# Reading a minibinder interface on a DUF1491 protein

The target is a DUF1491 family protein from Hyphomicrobiales. Its site consists mostly of β-strands, with a helix contributing alongside, and mixes hydrophobic side chains with charged ones. The binder is a helical minibinder of 70 residues. Every structure and change in binding here is computed, not measured.

Target sequence: MRLKAGIFVSALTRRVFGDGGMAVVEKHGSEEAGAIFVRIRHRDGTESLAAPAPQTAFDIDHPDGRLFELRRSRVPESEISEILAREVRFDLDIWVVEIETDSPETYLDFSEN

Starting binder sequence: SLDEQLRKANRKLNEKGEPDADIIQEAIEAVKKEPGYDETIVEGLEKIKNNPDLDHDQVMTGVWRQILSL

Modelled complex:
Amino acid sequence: MRLKAGIFVSALTRRVFGDGGMAVVEKHGSEEAGAIFVRIRHRDGTESLAAPAPQTAFDIDHPDGRLFELRRSRVPESEISEILAREVRFDLDIWVVEIETDSPETYLDFSEN
Amino acid sequence: SLDEQLRKANRKLNEKGEPDADIIQEAIEAVKKEPGYDETIVEGLEKIKNNPDLDHDQVMTGVWRQILSL
């Protein structure tokens, strides 16, 4: 089973700060099971959005349980903000975490496609 | 630089793990010595320092927003 959402977020932010980047929890979600959205701030001022990847029966036994997909890559921040506003309206239990990195694959496991 | 001083403050807050008015006050004093400082940055940091209702994440986000406004 995957980590509780709050524990995952805490570990994520700690790793980013340990590497010299910045990380903040923009919105708290459900500590147990909230979906985690990651706003990625790049050094050029563009942003990317890592969203939960769809899970299939083949992914049920994944050790840490959290795969992401890049829903947007290196776009203006306003585009990311609009998407996140819709996600928050849909589900108030989601987490929004902002991290500063040009290499999000260092911190997040992305699905293959 | 203003960017360096604000990032230093956020790293200290992160290591502390909770709000700390002394860390914010040190940042205010450092910012005032920088040649491009804007009083609105100082006002923003003062609001963060003086608001006892902010939790750690709200303080961190507030300082991060100051960095992004540069």

In the starting model, binder helix 1 lies against target F17 and M22 and reaches E100. Binder helix 4 shares those residues and also meets target V24, V25, E26, R41 and E98. Each mutant is made from the running best, initially this design, and compared with it.

## 1. M60V

Q: Binder M60, in helix 4, rests against target F17. In which direction, if any, does M60V move binding?

A: Downward: predicted binding deteriorates, so M60 stays. Valine contacts target V24 instead of F17. The short, branched side chain probably lacks the reach to meet the aromatic ring.

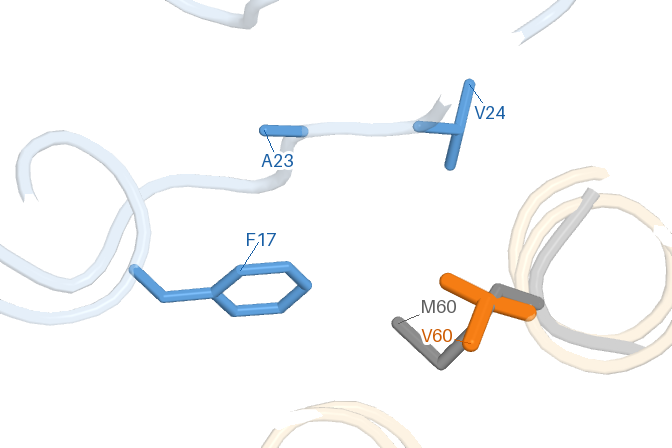
Binder M60V, with the old side chain in gray, the new one in orange, and target F17, A23 and V24 in blue. These views use one predicted model apiece and draw its polar contacts as dashes; the discussion ignores those that don't recur across predictions.

## 2. T61G

Q: Binder T61, in helix 4, only grazes target V24, V25 and E26. What is the binding outcome of T61G?

A: A predicted reduction, and T61 is kept. Glycine retains just a faint contact with V24. Having no side chain, it may leave a gap and make the helix less stable.

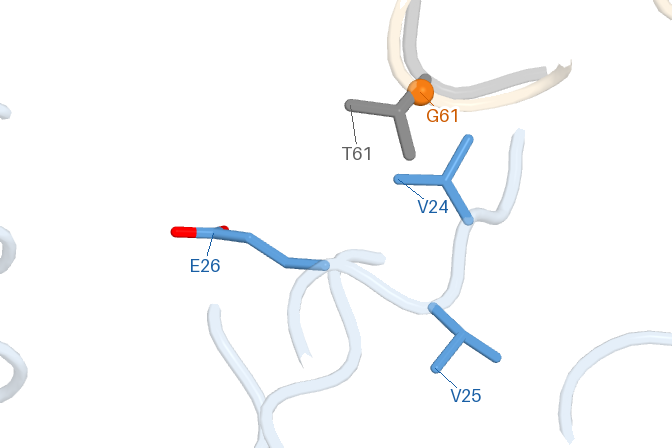
Binder T61G beside target V24, V25 and E26.

## 3. W64Y

Q: Binder W64, in helix 4, lies against target M22, V24, E98 and E100 and hydrogen-bonds to E98. Does W64Y favour or disfavour binding?

A: It strongly favours predicted binding, and this mutant becomes the running best. Tyrosine keeps the same neighbours but hydrogen-bonds to E100, while binder R11 gains a hydrogen bond to the backbone of target G21. In this background, the smaller ring may let both helices settle more comfortably.

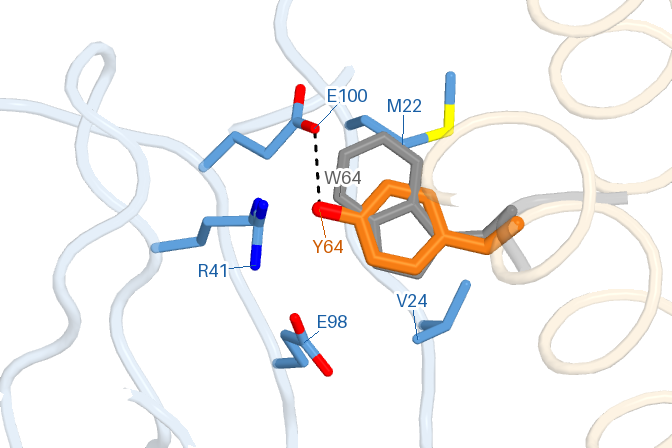
Binder W64Y among target M22, V24, R41, E98 and E100.

## 4. K47E

Q: Binder K47, in helix 3, has no lasting contact with the target. Is K47E likely to hurt the interaction?

A: No, the predicted interaction stays about the same, and K47 remains. Glutamate makes no lasting contact either, which probably explains why reversing the charge matters so little.

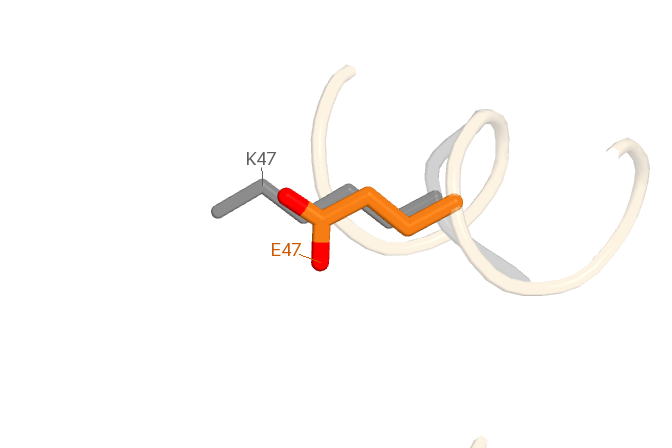
Binder K47E, with no target residue near enough to draw.

## 5. L68K

Q: Binder L68, near the end of helix 4, leans on target R41. Does L68K outperform the running best?

A: Yes, it is predicted to bind better and is carried forward with Y64. Lysine lies along target R41 and E98 and forms salt bridges with target E47, E77 and E98. These acids apparently outweigh repulsion from nearby target R39 and R41. Elsewhere, binder R11 shifts from target F17 to M22, and binder T61 settles against target E26.

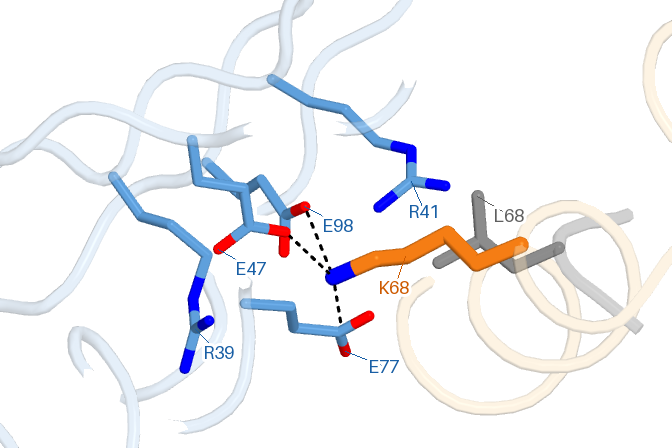
Binder L68K among target R39, R41, E47, E77 and E98.

## 6. R7K+K68A

Q: Binder R7, in helix 1, touches target M22 and forms a salt bridge with E100, while binder K68 pairs with target E47, E77 and E98. Which way does R7K+K68A move binding?

A: Sharply downward in the prediction, so neither mutation is kept. The mutant cannot be placed reliably on the target, leaving no contacts to interpret. Alanine cannot form salt bridges and lysine may replace arginine poorly, but their effects cannot be separated here.

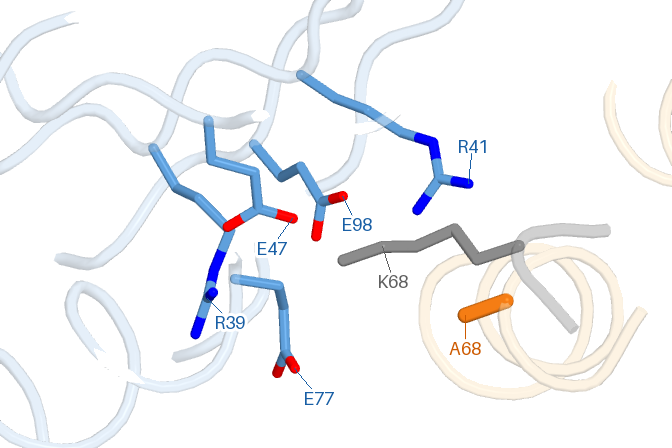
Binder K68A with target R39, R41, E47, E77 and E98.

## 7. N10L+Y64W

Q: Binder N10, in helix 1, touches target M22. Binder Y64 sits against target M22, V24, E98 and E100, hydrogen-bonding to the last. What is the outcome of N10L+Y64W?

A: A predicted improvement, and both mutations join K68 in the running best. Leucine rests on M22, plausibly a better hydrophobic match than asparagine. Tryptophan restores the hydrogen bond to E98 and also reaches target R41.

Tyrosine's advantage in mutant 3 makes it tempting to credit leucine alone. However, the background has changed, and neither mutation is tested separately in it.

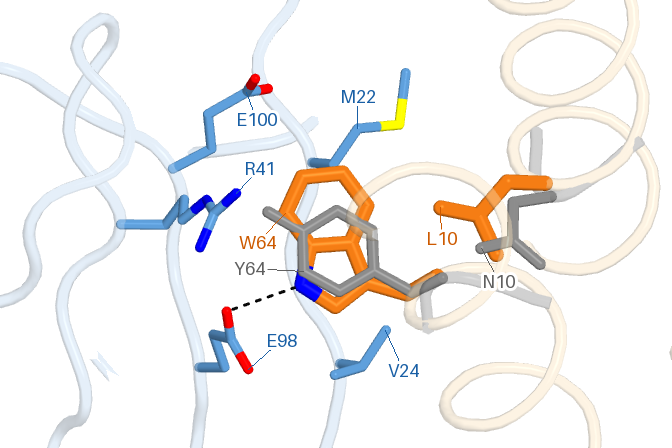
Binder N10L+Y64W with target M22, V24, R41, E98 and E100.

## 8. T61L

Q: Binder T61 now hydrogen-bonds to the backbone of target V25. Does T61L favour or disfavour binding?

A: It is predicted to do neither, so T61 stays. Leucine gives up the hydrogen bond and lies against target E26, perhaps an even trade. Together with T61G, this suggests that having a side chain here matters more than its polarity.

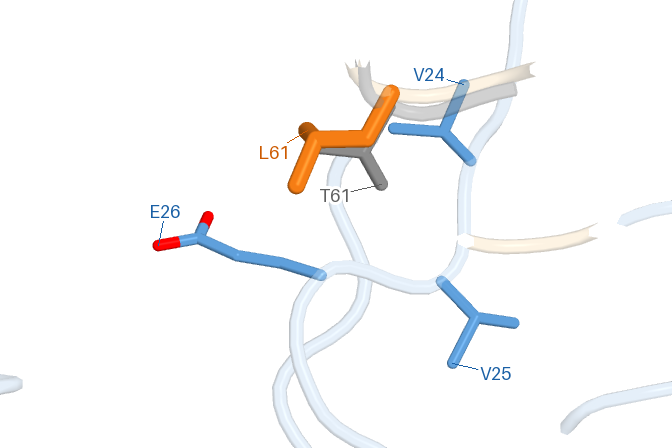
Binder T61L beside target V24, V25 and E26.

## 9. N14W

Q: Binder N14, in helix 1, contacts target F17. Is N14W likely to hurt the interaction?

A: No, modelled binding is about the same, and N14 is retained. Tryptophan touches target R14 as well as F17, but binder R11 loses its contact with target M22. The gain and the loss may cancel.

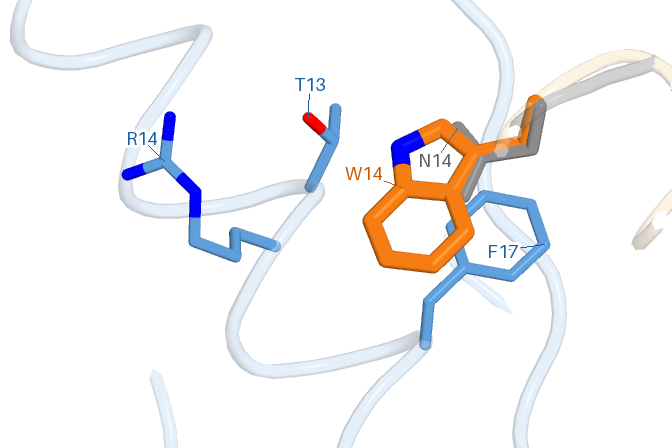
Binder N14W near target T13, R14 and F17.

## 10. K68R

Q: Binder K68 lies along target R41 and E98 and pairs with target E47, E77 and E98. Does K68R outperform the running best?

A: No, it is predicted to underperform, and lysine stays. Arginine keeps the salt bridges and the R41 contact but no longer fits snugly against E98. Its broader charged group may be harder to accommodate beside target R39 and R41, so shape seems to matter as well as charge.

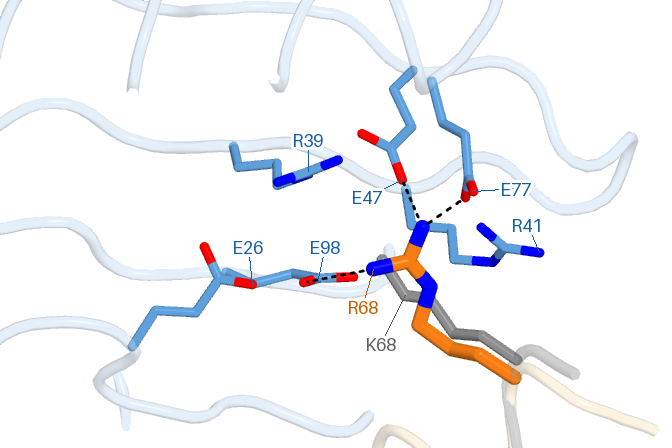
Binder K68R among target E26, R39, R41, E47, E77 and E98.

## 11. K68D

Q: Binder K68 sits near target R39 and R41 as well as its glutamate partners. In which direction does K68D move binding?

A: Steeply downward in the prediction, so K68 remains. Aspartate forms a salt bridge with R41 but forfeits those of lysine and brings a negative charge close to target E98. Binder R65 now pairs with E98, while approaching the like-charged R39. The acids appear to dominate what this spot prefers.

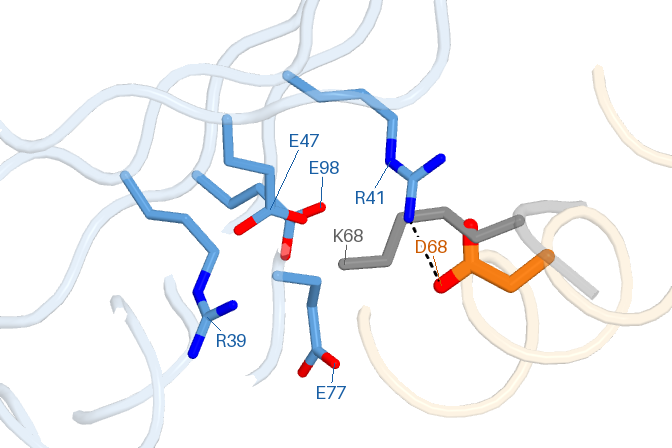
Binder K68D among target R39, R41, E47, E77 and E98.

## 12. R7M

Q: Binder R7 rests on target M22 and pairs with target E100. What is the binding outcome of R7M?

A: A large predicted reduction, and R7 is kept. Methionine still touches M22 but cannot form the salt bridge. Binder R11 also loses target M22, and binder K68 loses its close fit against target E98. The charge pair at position 7 probably helps seat the wider interface.

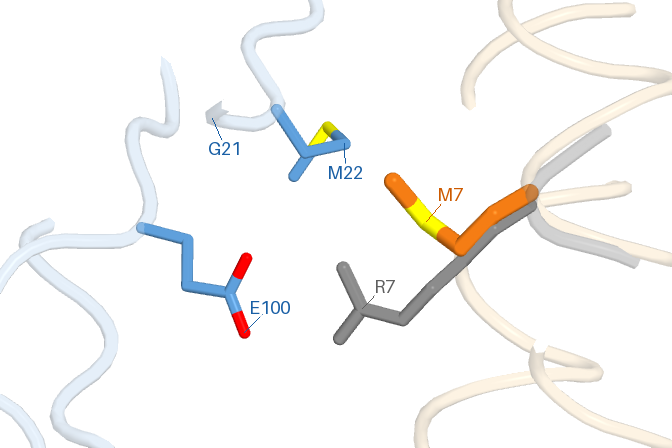
Binder R7M beside target G21, M22 and E100.

## 13. M60L+K68A

Q: Binder M60 now spans target F17 and V24, and binder K68 engages the glutamate cluster. Does M60L+K68A favour or disfavour binding?

A: It strongly disfavours predicted binding, and neither mutation is adopted. Leucine only brushes V24. Alanine touches target R41 and hydrogen-bonds to it through its own backbone, but the salt bridges are gone. Both losses may contribute, in unknown shares.

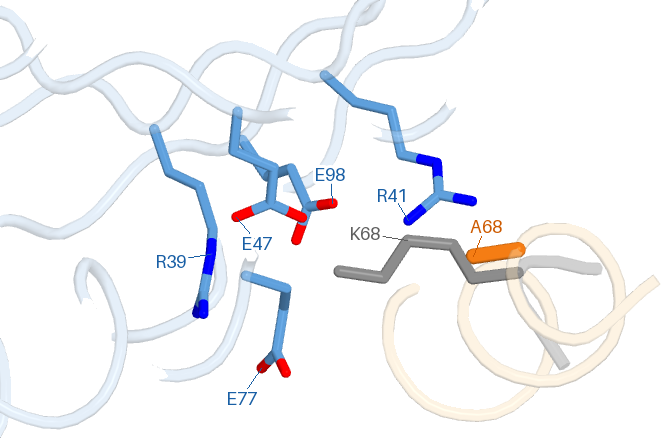
Binder K68A near target R39, R41, E47, E77 and E98.

## 14. L10K

Q: Binder L10 lies against target M22. Is L10K likely to hurt the interaction?

A: Yes, it is expected to hurt badly, so L10 stays. No reliable bound arrangement emerges, so contacts cannot explain the result. One possibility is the cost of burying a charge against hydrophobic M22, which neither leucine nor asparagine incurs.

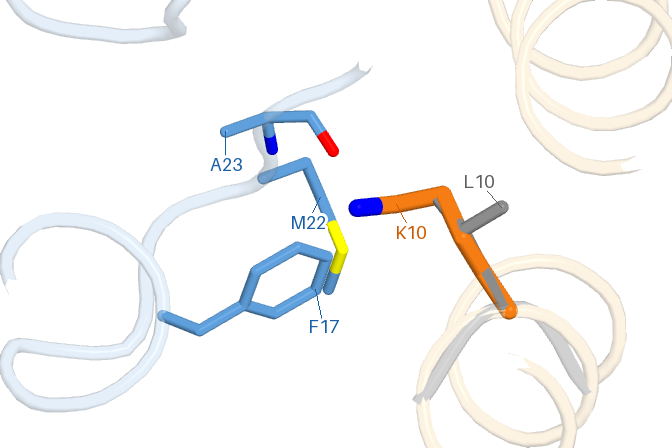
Binder L10K laid onto the earlier design's pose, with target F17, M22 and A23.

## 15. D57L

Q: Binder D57, in helix 4, touches target V25 and hydrogen-bonds to H28 in a target loop. Does D57L outperform the running best?

A: No, its predicted binding falls far short, and D57 remains. The mutant's position on the target is uncertain, so any reason is tentative. Leucine's side chain cannot hydrogen-bond to H28, which may free this end of the helix.

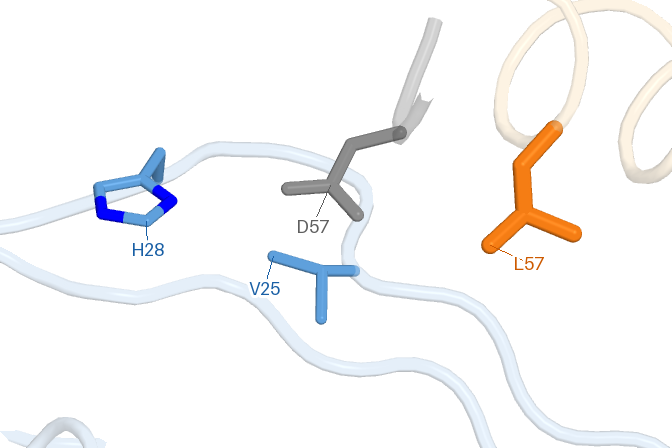
Binder D57L laid onto the earlier design's pose, with target V25 and H28.

## 16. Q66L

Q: Binder Q66 belongs to helix 4 but has no persistent target contact. Which way, if any, does Q66L move binding?

A: There is no clear predicted change, and Q66 is kept. Leucine does not engage the target either, so its hydrophobic surface probably has nothing to act on.

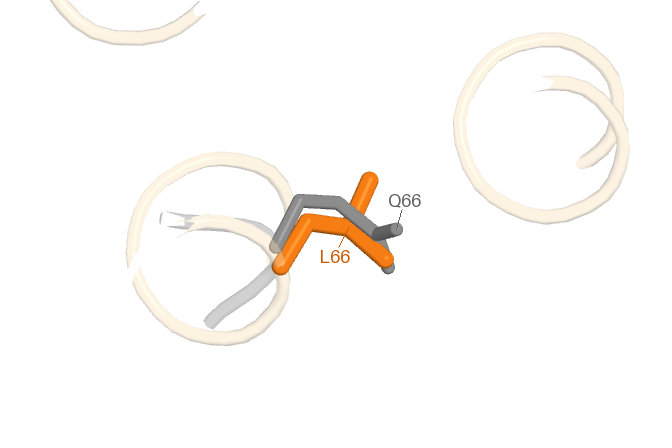
Binder Q66L, with no target residue near enough to draw.

## 17. H56F

Q: Binder H56, next to D57 in helix 4, makes no stable contact with the target. What is the outcome of H56F?

A: No meaningful shift in predicted binding, so H56 stays. Phenylalanine also finds no steady partner, suggesting that this position lies outside the interface.

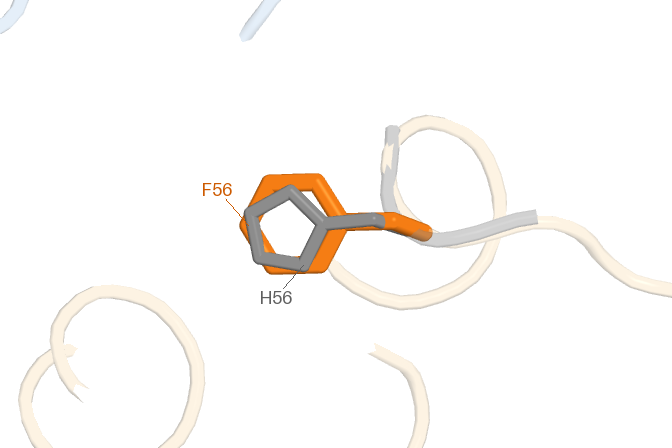
Binder H56F, with no target residue near enough to draw.

## The overall best

Mutant 7 is the overall best, and it is predicted to bind far better than the start, with a confidently modelled interface. It differs from the start by N10L+L68K, since position 64 returns to tryptophan.

Final binder sequence: SLDEQLRKALRKLNEKGEPDADIIQEAIEAVKKEPGYDETIVEGLEKIKNNPDLDHDQVMTGVWRQIKSL

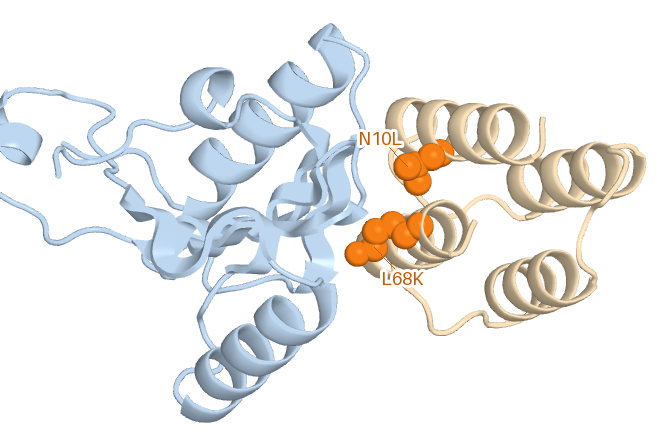
The final complex, with the target in pale blue, the binder in pale orange and the side chains changed by N10L+L68K as orange spheres.

## What this target wants

The predictions favour hydrophobic contact with target F17, M22 and V24, supplied by binder helices 1 and 4. That means leucine at binder position 10, a long methionine at 60, and an aromatic hydrogen-bond donor at 64. Tyrosine is strongly preferred there in the starting background, but it is untested alongside L10, where tryptophan serves.

Around this centre, they favour well-placed polar partners: binder R7 for target E100, binder D57 for target H28, and binder K68 for target E47, E77 and E98. Binder R11 and R65 also make contacts, though neither is varied. Binder position 61 accepts threonine or leucine, and 14 accepts asparagine or tryptophan. The mutations at 47, 56 and 66 make little predicted difference.

On the binder, the predictions argue against hydrophobic replacements at 7 and 57, lysine at 10, valine at 60 and glycine at 61. At 68, both leucine and arginine trail lysine, and aspartate is strongly disfavoured.